Target, a putative transcriptional regulator from Lachnospiraceae: MTLYKELSRKIKFGILRGDYPPGSRLPSLRVLAEQEKCNQATVKRAMQILGQEHLVSPKHTTGIFVTDDLLLIQRLRYKEQADLTRKLYERLMPLGYSRGEILIMIQECGYGRPV

Starting nanobody, numbered sequentially along its chain: QVQLQESGGGLVQAGGSLRLSCAASGSNFRLYIMGWYRQAPGKQRELLASIAGDGNALYADSVKDRFTISRDNAKNTVYLQINSLKPEDTAVYYCNSVDASDLSGDDGYWGQGTQVTVSS

Predicted starting complex, target first:
């Protein structure tokens, strides 16, 4: 796991949960580097990954913008939860848990406060 | 196979409101991202709002303050509440359904459309 991959995923999830609305302007590379306590080269590389996924695009001299493709955002949001849910079931079911037991585990974990 | 049927369009005076409905046939309605588009004469079709199976709604910037998308998964129905209508909102409004798991960019299924006409 590299810093620019971790940063790209963090910003991607911000887009998917609505912290960066469709069509909105992202903070500058400098501001993001200061916020994330990394160099601007790391931020630039993270933005290139998001650009390859079509989640952001540069507009010359005005900055980097979040996509206004609402369907892309909805589809990627679905993919993230579907991938994680599948991995959860694939790891727990071989231990003998039923689907109902897994649902109970999720409910109890959600009531557990992060420490 | 999904079939979509819009209703609720009509003639309304500026400042008025309409509620559009779209009934979907088929199974697994929660898998589909539902959307509302419109097309005015001589214009390209534009996406107004999108709603995922879990109720997550996204809006085009042009309509975000006046339009509300919602869905009722028990009734296989999606709605668009359009408020503070302007003559510029005059268009055919289309319901759309796309498979959330399909990243190919497939256009999905379309209804026949319902006309909304806003008089001054």
């Amino acid at each position: 796991m590299t810093l620019y991959k971790e940063l790209s995923r963090k910003i991607k999830f911000g887009i998917l949960r609505g912290d960066y609305p469709p069509g909105s302007r992202l903070p500058s590379l400098r501001v993001l580097a200061e916020q994330e306590k990394c160099n601007q080269a790391t931020v630039k590389r993270a933005m290139q990954i998001l650009g390859q996924e079509h989640l952001v695009s540069p507009k010359h001299t005005t900055g980097i913008f979040v996509t206004d493709d609402l369907l892309l955002i909805q589809r990627l949001r679905y993919k993230e939860q579907a991938d994680l849910t599948r991995k959860l079931y694939e790891r727990l079911m071989p231990l003998g848990y039923s689907r109902g037991e897994i649902l109970i585990m999720i409910q109890e974990c959600g009531y557990g406060r992060p420490v | 196979q999904v079939q979509l049927q819009e209703s609720g369009g009509g003639l309304v005076q500026a400042g008025g409101s309409l509620r559009l409905s779209c009934a979907a046939s088929g199974s697994n309605f929660r898998l589909y991202i539902m959307g509302w588009y419109r097309q005015a004469p001589g214009k390209q079709r534009e996406l107004l709002a999108s709603i995922a199976g879990d109720g997550n709604a996204l809006y085009a910037d042009s309509v975000k303050d006046r339009f509300t998308i919602s869905r009722d998964n028990a009734k296989n129905t999606v709605y668009l509440q359009i408020n503070s209508l302007k003559p510029e909102d005059t268009a055919v409004y289309y319901c759309n359904s796309v498979d959330a798991s399909d990243l190919s960019g497939d256009d999905g299924y379309w209804g026949q459309g319902t006309q909304v006409t806003v008089s001054s």

All structures and binding effects described here come from computation rather than measurement.

## Trial 1

Should I prioritize L58F+D106N when choosing which binders to make?

Result: No, predicted binding falls sharply. In the starting binder, Leu58 nestles against the target's Pro22, Leu70, Ile73 and Gln74, and Asp106 makes a backbone hydrogen bond with target Arg75. The variant cannot be placed reliably. Phenylalanine may be too bulky for that site, but either change could be responsible.

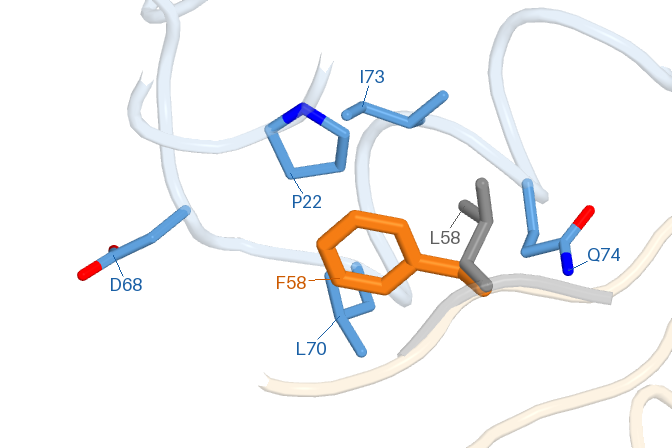
L58F overlaid on the earlier pose near target Pro22, Leu70, Ile73 and Gln74, with the old side chain gray, the new orange and target residues blue. Here and below, any dashes link polar atoms that lie close in one sampled model; the text follows the consensus of the predictions, so the two can differ.

## Trial 2

Does Y59E+A100P make this binder stickier to the target?

Result: Yes, it is predicted to be stickier, and becomes the running best. Binder position 59 still only grazes target Leu70, and Pro100 rests against target Tyr78 as alanine did. The binder's Ile33 and Val98 gain contact with target Leu71, while its Ser50 loses a hydrogen bond to target Gln74. Proline may steady the CDR3 loop, though neither change is tested alone.

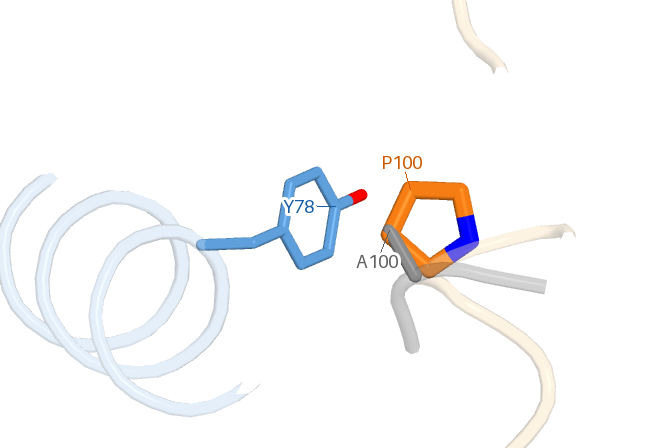
A100P beside target Tyr78.

## Trial 3

True or false: relative to the running best, L58M+V98D would favor binding.

Result: False; it is predicted to disfavor binding strongly. Binder Leu58 and Val98 cover largely nonpolar surface around target Leu70 and Leu71, respectively, and the variant yields no dependable pose. Burying a charged aspartate against leucine is plausibly costly, and flexible methionine may fit less snugly.

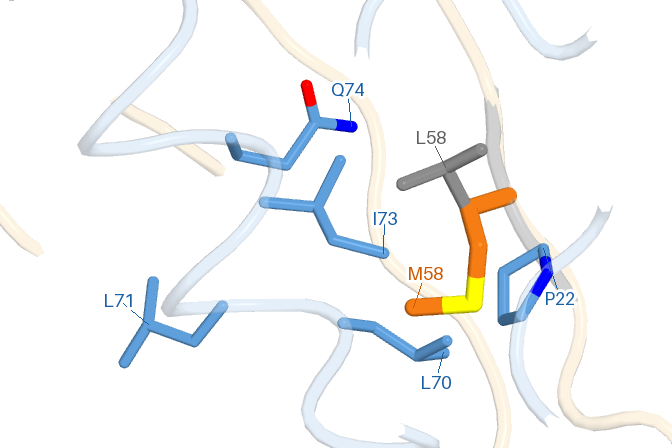
L58M overlaid on the earlier pose near target Pro22, Leu70, Ile73 and Gln74.

## Trial 4

Judge the N56G+V98P variant: does binding drop?

Result: Yes, computed binding drops steeply. Binder Gly56 keeps the backbone hydrogen bond with target Gln74 but loses asparagine's other bond to it and the contact with target Arg77. The pose moves, and binder residue 98 trades target Leu71 for Arg75. Both the missing side chain and a reshaped CDR3 could contribute.

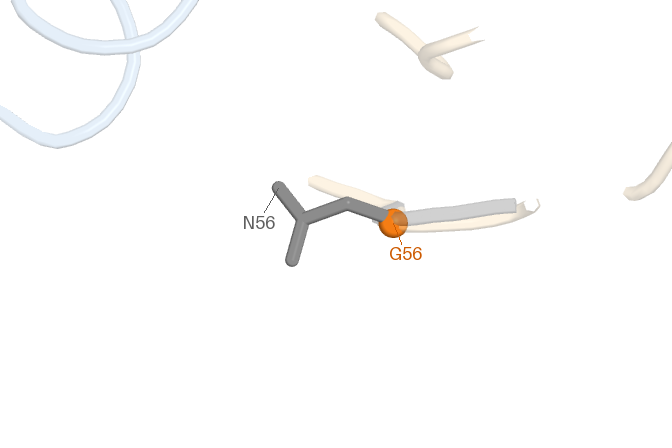
N56G with the old binder overlaid on the new pose and no target residue near enough to draw.

## Trial 5

Is S50V+D106Y an upgrade?

Result: No, a predicted downgrade. Binder Val50 lies against target Leu70 and Gln74 but lacks serine's backbone hydrogen bond with Gln74. Binder Tyr106 retains the backbone bond with target Arg75. The lost polar contact is a plausible cause, though the pairing leaves this open.

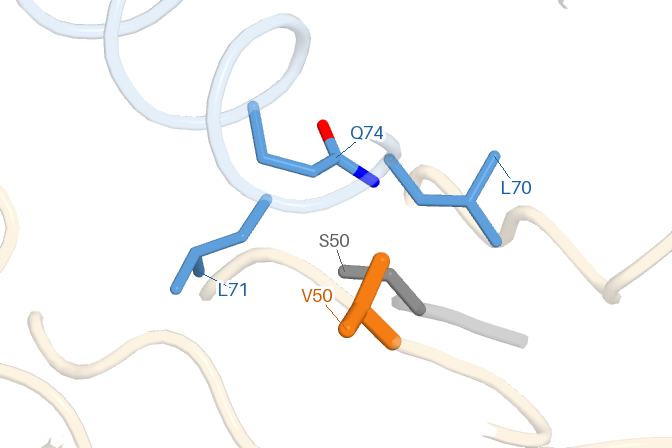
S50V beside target Leu70, Leu71 and Gln74.

## Trial 6

Should E59Y+V98S be a priority for making?

Result: No, expected binding falls a long way. The binder's restored Tyr59 only brushes target Pro22 and Leu70, and its Ser98 still meets target Leu71. Contacts appear elsewhere, but binder Ser50 leaves target Leu70 and binder Ser101 leaves target Tyr78. Small, polar serine is probably a poorer partner for leucine than valine is, and losing the glutamate may also matter.

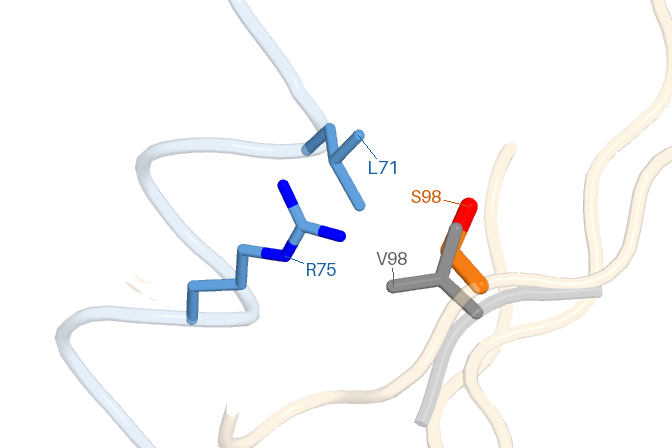
V98S beside target Leu71 and Arg75.

## Trial 7

Does I33L+P100L make the binder stickier?

Result: No, it is modelled as much less sticky. Binder Ile33 sits against target Leu71, Gln74 and Arg75, and binder Pro100 against target Tyr78. The variant has no trustworthy pose to inspect. Both positions stay hydrophobic, which suggests that isoleucine's branching or proline's rigidity matters.

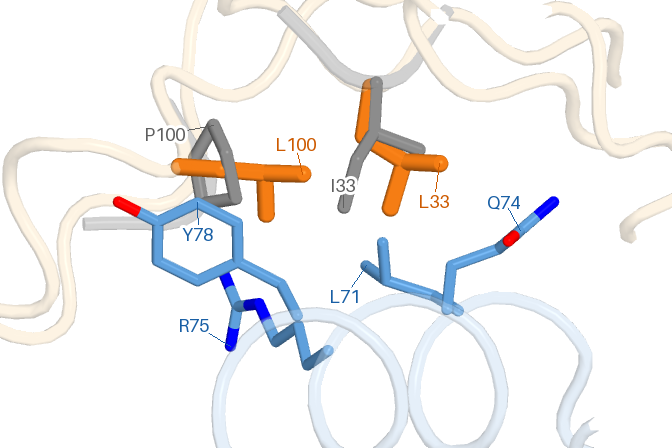
I33L+P100L overlaid on the earlier pose near target Leu71, Gln74, Arg75 and Tyr78.

## Trial 8

True or false: D54S+P100K would favor binding over the running best.

Result: False; predicted binding is far weaker. The changes remove the binder's Asp54 carboxylate, which forms a salt bridge with target Arg77, and its proline ring next to target Tyr78. Either loss could hurt, but the variant's placement is too uncertain to show what replaces them.

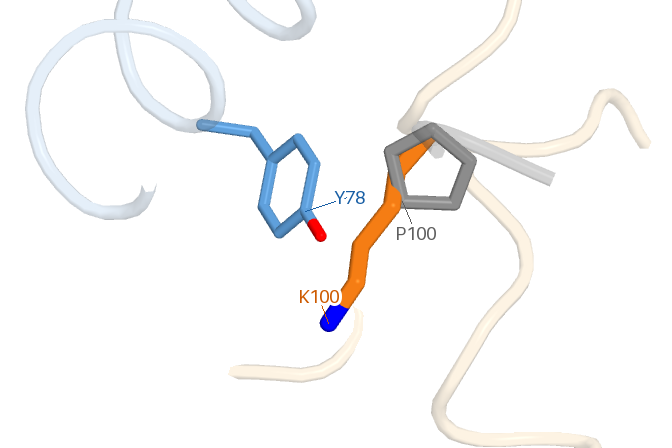
P100K beside target Tyr78.

## Trial 9

Judge I33L+S50D: does binding to the target drop?

Result: Yes, it drops heavily in the prediction, and no reliable pose emerges. Binder Ser50 adjoins target Leu70 and Gln74, where aspartate might bury an unpaired charge. Leucine may also disturb the fit of binder position 33 along the target helix. Both variants with I33L fare badly, but neither isolates it.

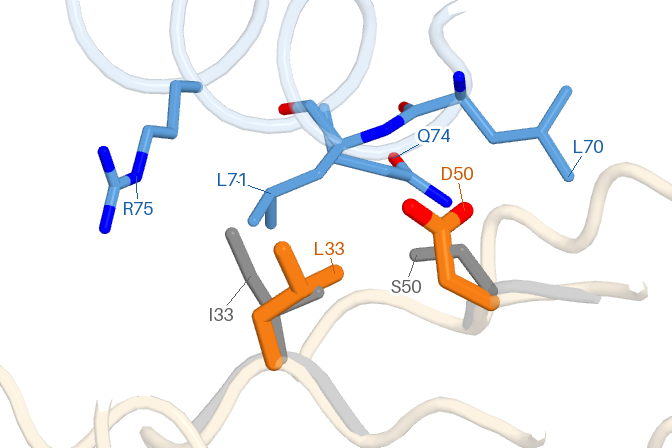
I33L+S50D overlaid on the earlier pose near target Leu70, Leu71, Gln74 and Arg75.

## Trial 10

Is A57Q+G105V an upgrade?

Result: No, it is computed to be a downgrade. Binder position 57 stays at the fringe of target Gln74, and Val105 loses glycine's faint contact with target Arg75. The binder repositions, its Ile33 leaving target Leu71 and Gln74 and reaching Tyr78. Peripheral changes can apparently unsettle the central packing.

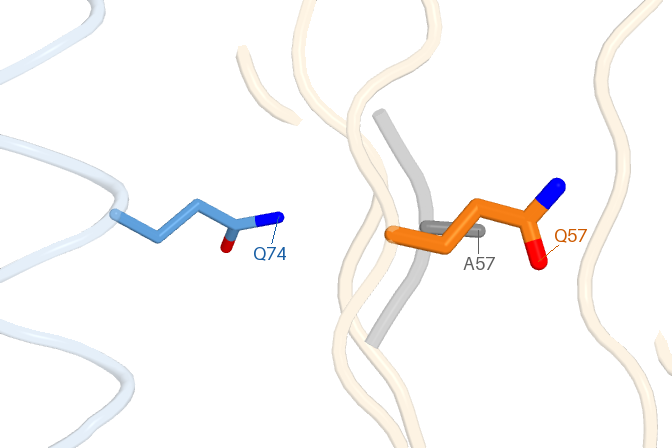
A57Q near target Gln74, with the old binder overlaid on the new pose.

## Trial 11

Should I prioritize N56D+G105M?

Result: No, deprioritize it; modelled binding falls. Binder Asp56 keeps only the backbone hydrogen bond with target Gln74 and, despite its negative charge, loses contact with target Arg77. Binder Met105 finds no lasting partner. The pose moves much as in Trial 10, so displaced packing may share the blame.

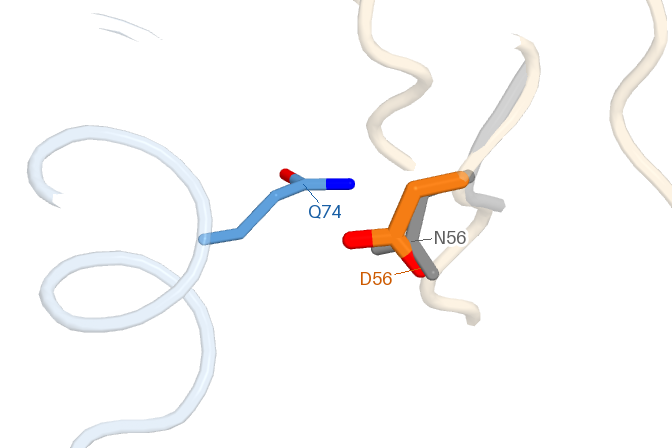
N56D near target Gln74, with the old binder overlaid on the new pose.

## Trial 12

Does N56P+E59D make this binder stickier?

Result: No, far less sticky by prediction. Binder Pro56 preserves the contact with target Arg77 and the backbone bond with target Gln74, but lacks asparagine's additional hydrogen bond. Binder Asp59 merely skims target Pro22 and Leu70. These modest differences do not explain so large a loss; proline may strain CDR2.

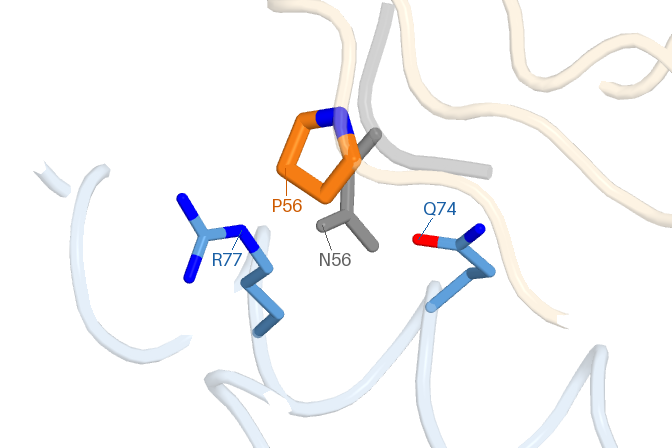
N56P beside target Gln74 and Arg77.

## Trial 13

True or false: relative to the running best, N56F+G105K would favor binding.

Result: True; predicted binding improves, and both changes join the running best. Binder Phe56 gives up asparagine's extra hydrogen bond with target Gln74, keeps the backbone one, and lies against target Arg17 as well as Arg77. Aromatic rings stack well with arginine's flat guanidinium group, which may explain the gain. Binder Lys105 only grazes target Arg75, but could still contribute.

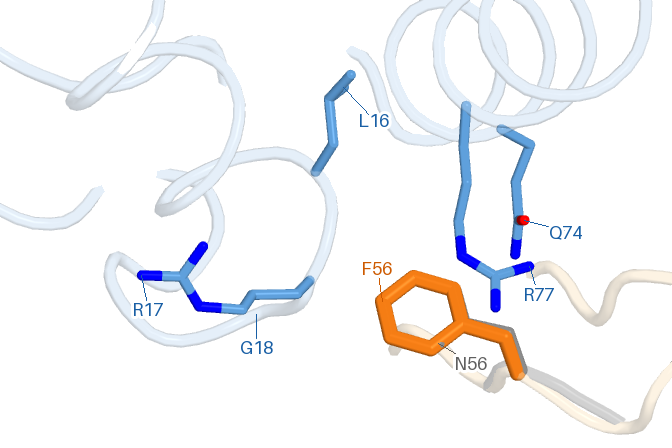
N56F beside target Arg17, Gln74 and Arg77.

## Trial 14

Judge the F56Q+S101V variant: does binding drop?

Result: Yes, expected binding drops sharply. Binder Gln56 gains a hydrogen bond to the backbone of target Leu16 and stays against Arg77, but loses Arg17. Binder Val101 meets target Tyr78 as serine did. The new bond may be poor compensation for the ring, although valine could carry its own cost.

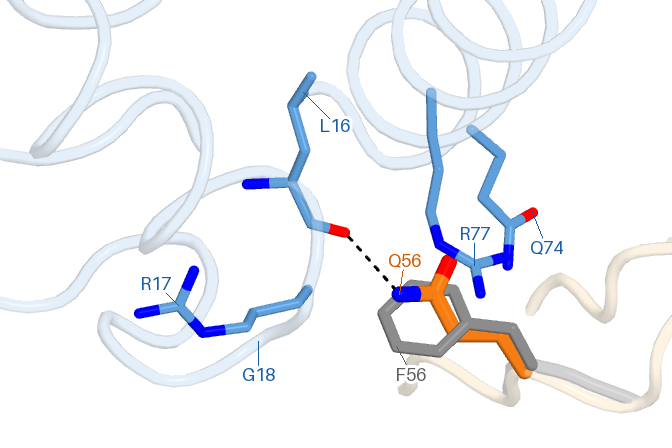
F56Q beside target Leu16, Arg17, Gln74 and Arg77.

## Trial 15

Is V98P+S101E an upgrade?

Result: No, a large predicted downgrade. Binder Glu101 stays against target Tyr78 and adds a salt bridge with target Arg86. Binder Pro98 still reaches target Leu71, but binder Ile33 no longer does, as in Trial 4. Proline here may distort the neighboring packing by more than a salt bridge can repay.

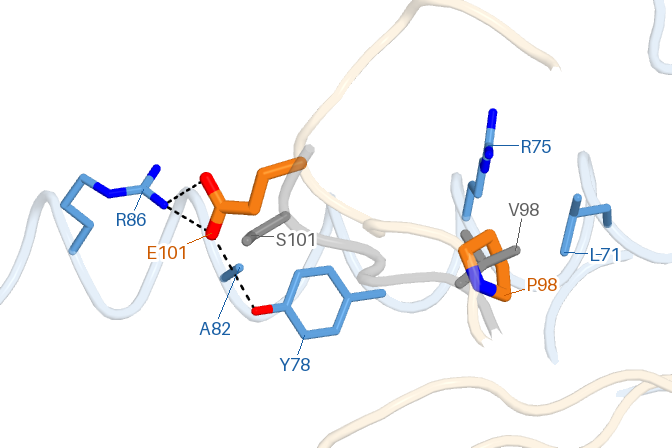
V98P+S101E beside target Leu71, Arg75, Tyr78 and Arg86.

## Trial 16

Should S50Q+D106E be among the binders I make first?

Result: No, computed binding falls greatly. Binder Gln50 exchanges serine's backbone bond with target Gln74 for contact with Leu70 and Leu71, including a hydrogen bond to the Leu71 backbone. Binder Glu106 remains marginal, and binder Ile33 loses target Arg75. The longer glutamine may crowd the interface.

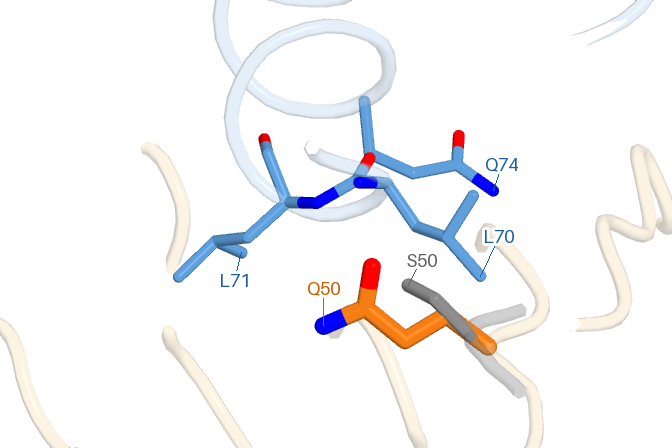
S50Q beside target Leu70, Leu71 and Gln74.

## Trial 17

Does F56N+K105R make the binder stickier?

Result: No, it is predicted to be less sticky. Binder Asn56 regains its extra hydrogen bond with target Gln74 but gives up target Arg17. Binder position 105 stays positive and only brushes target Arg75. This supports the ring as the source of the gain in Trial 13, without strictly isolating it.

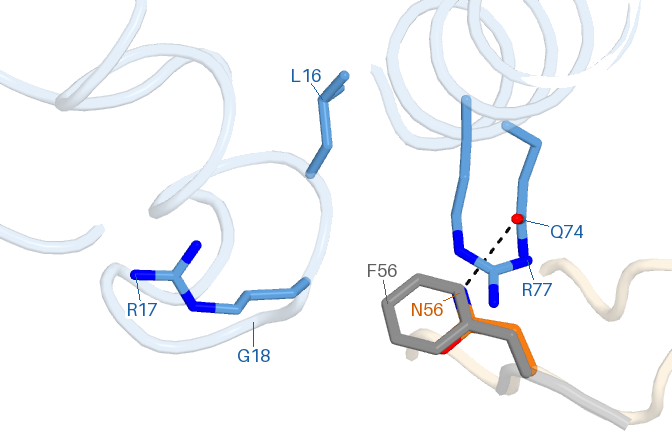
F56N beside target Arg17, Gln74 and Arg77.

## What this target wants

The overall best design carries N56F+Y59E+A100P+G105K: QVQLQESGGGLVQAGGSLRLSCAASGSNFRLYIMGWYRQAPGKQRELLASIAGDGFALEADSVKDRFTISRDNAKNTVYLQINSLKPEDTAVYYCNSVDPSDLSKDDGYWGQGTQVTVSS

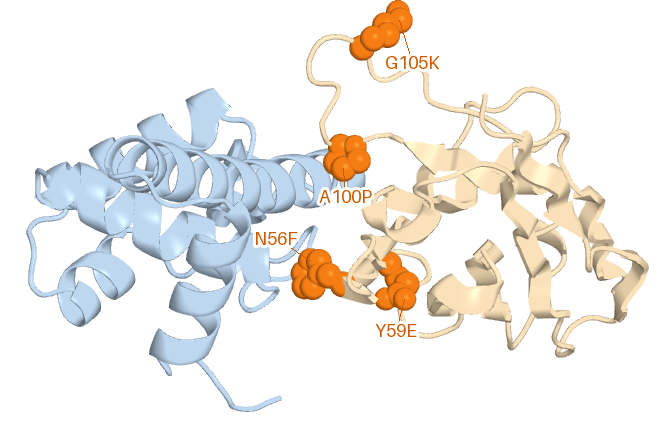
The final complex, with the target pale blue, the binder pale orange and the side chains of N56F+Y59E+A100P+G105K as orange spheres.

This design is predicted to bind far better than the start, with moderate confidence in its interface. Because changes come in pairs, preferences at single positions are inferences.

The predictions favor closely fitted nonpolar side chains along the target helix from Leu70 to Tyr78. The binder's framework Leu47 and CDR2 Leu58 cover target Leu70, its CDR1 Ile33 and CDR3 Val98 cover target Leu71, and its compact Pro100 and Ser101 meet target Tyr78. In CDR2, they also favor a small Ser50 by target Gln74, an acidic Asp54 opposite target Arg77, and an aromatic Phe56 against target Arg17 and Arg77. Binder Glu59 and Lys105 are retained without a clear contact role.

The predictions disfavor variants that enlarge binder position 50, put a polar residue or proline at 98, remove the ring at 56, or replace Ile33, Asp54, Leu58 or Pro100. Keeping this packing intact generally fares better than trading it for a new hydrogen bond or salt bridge.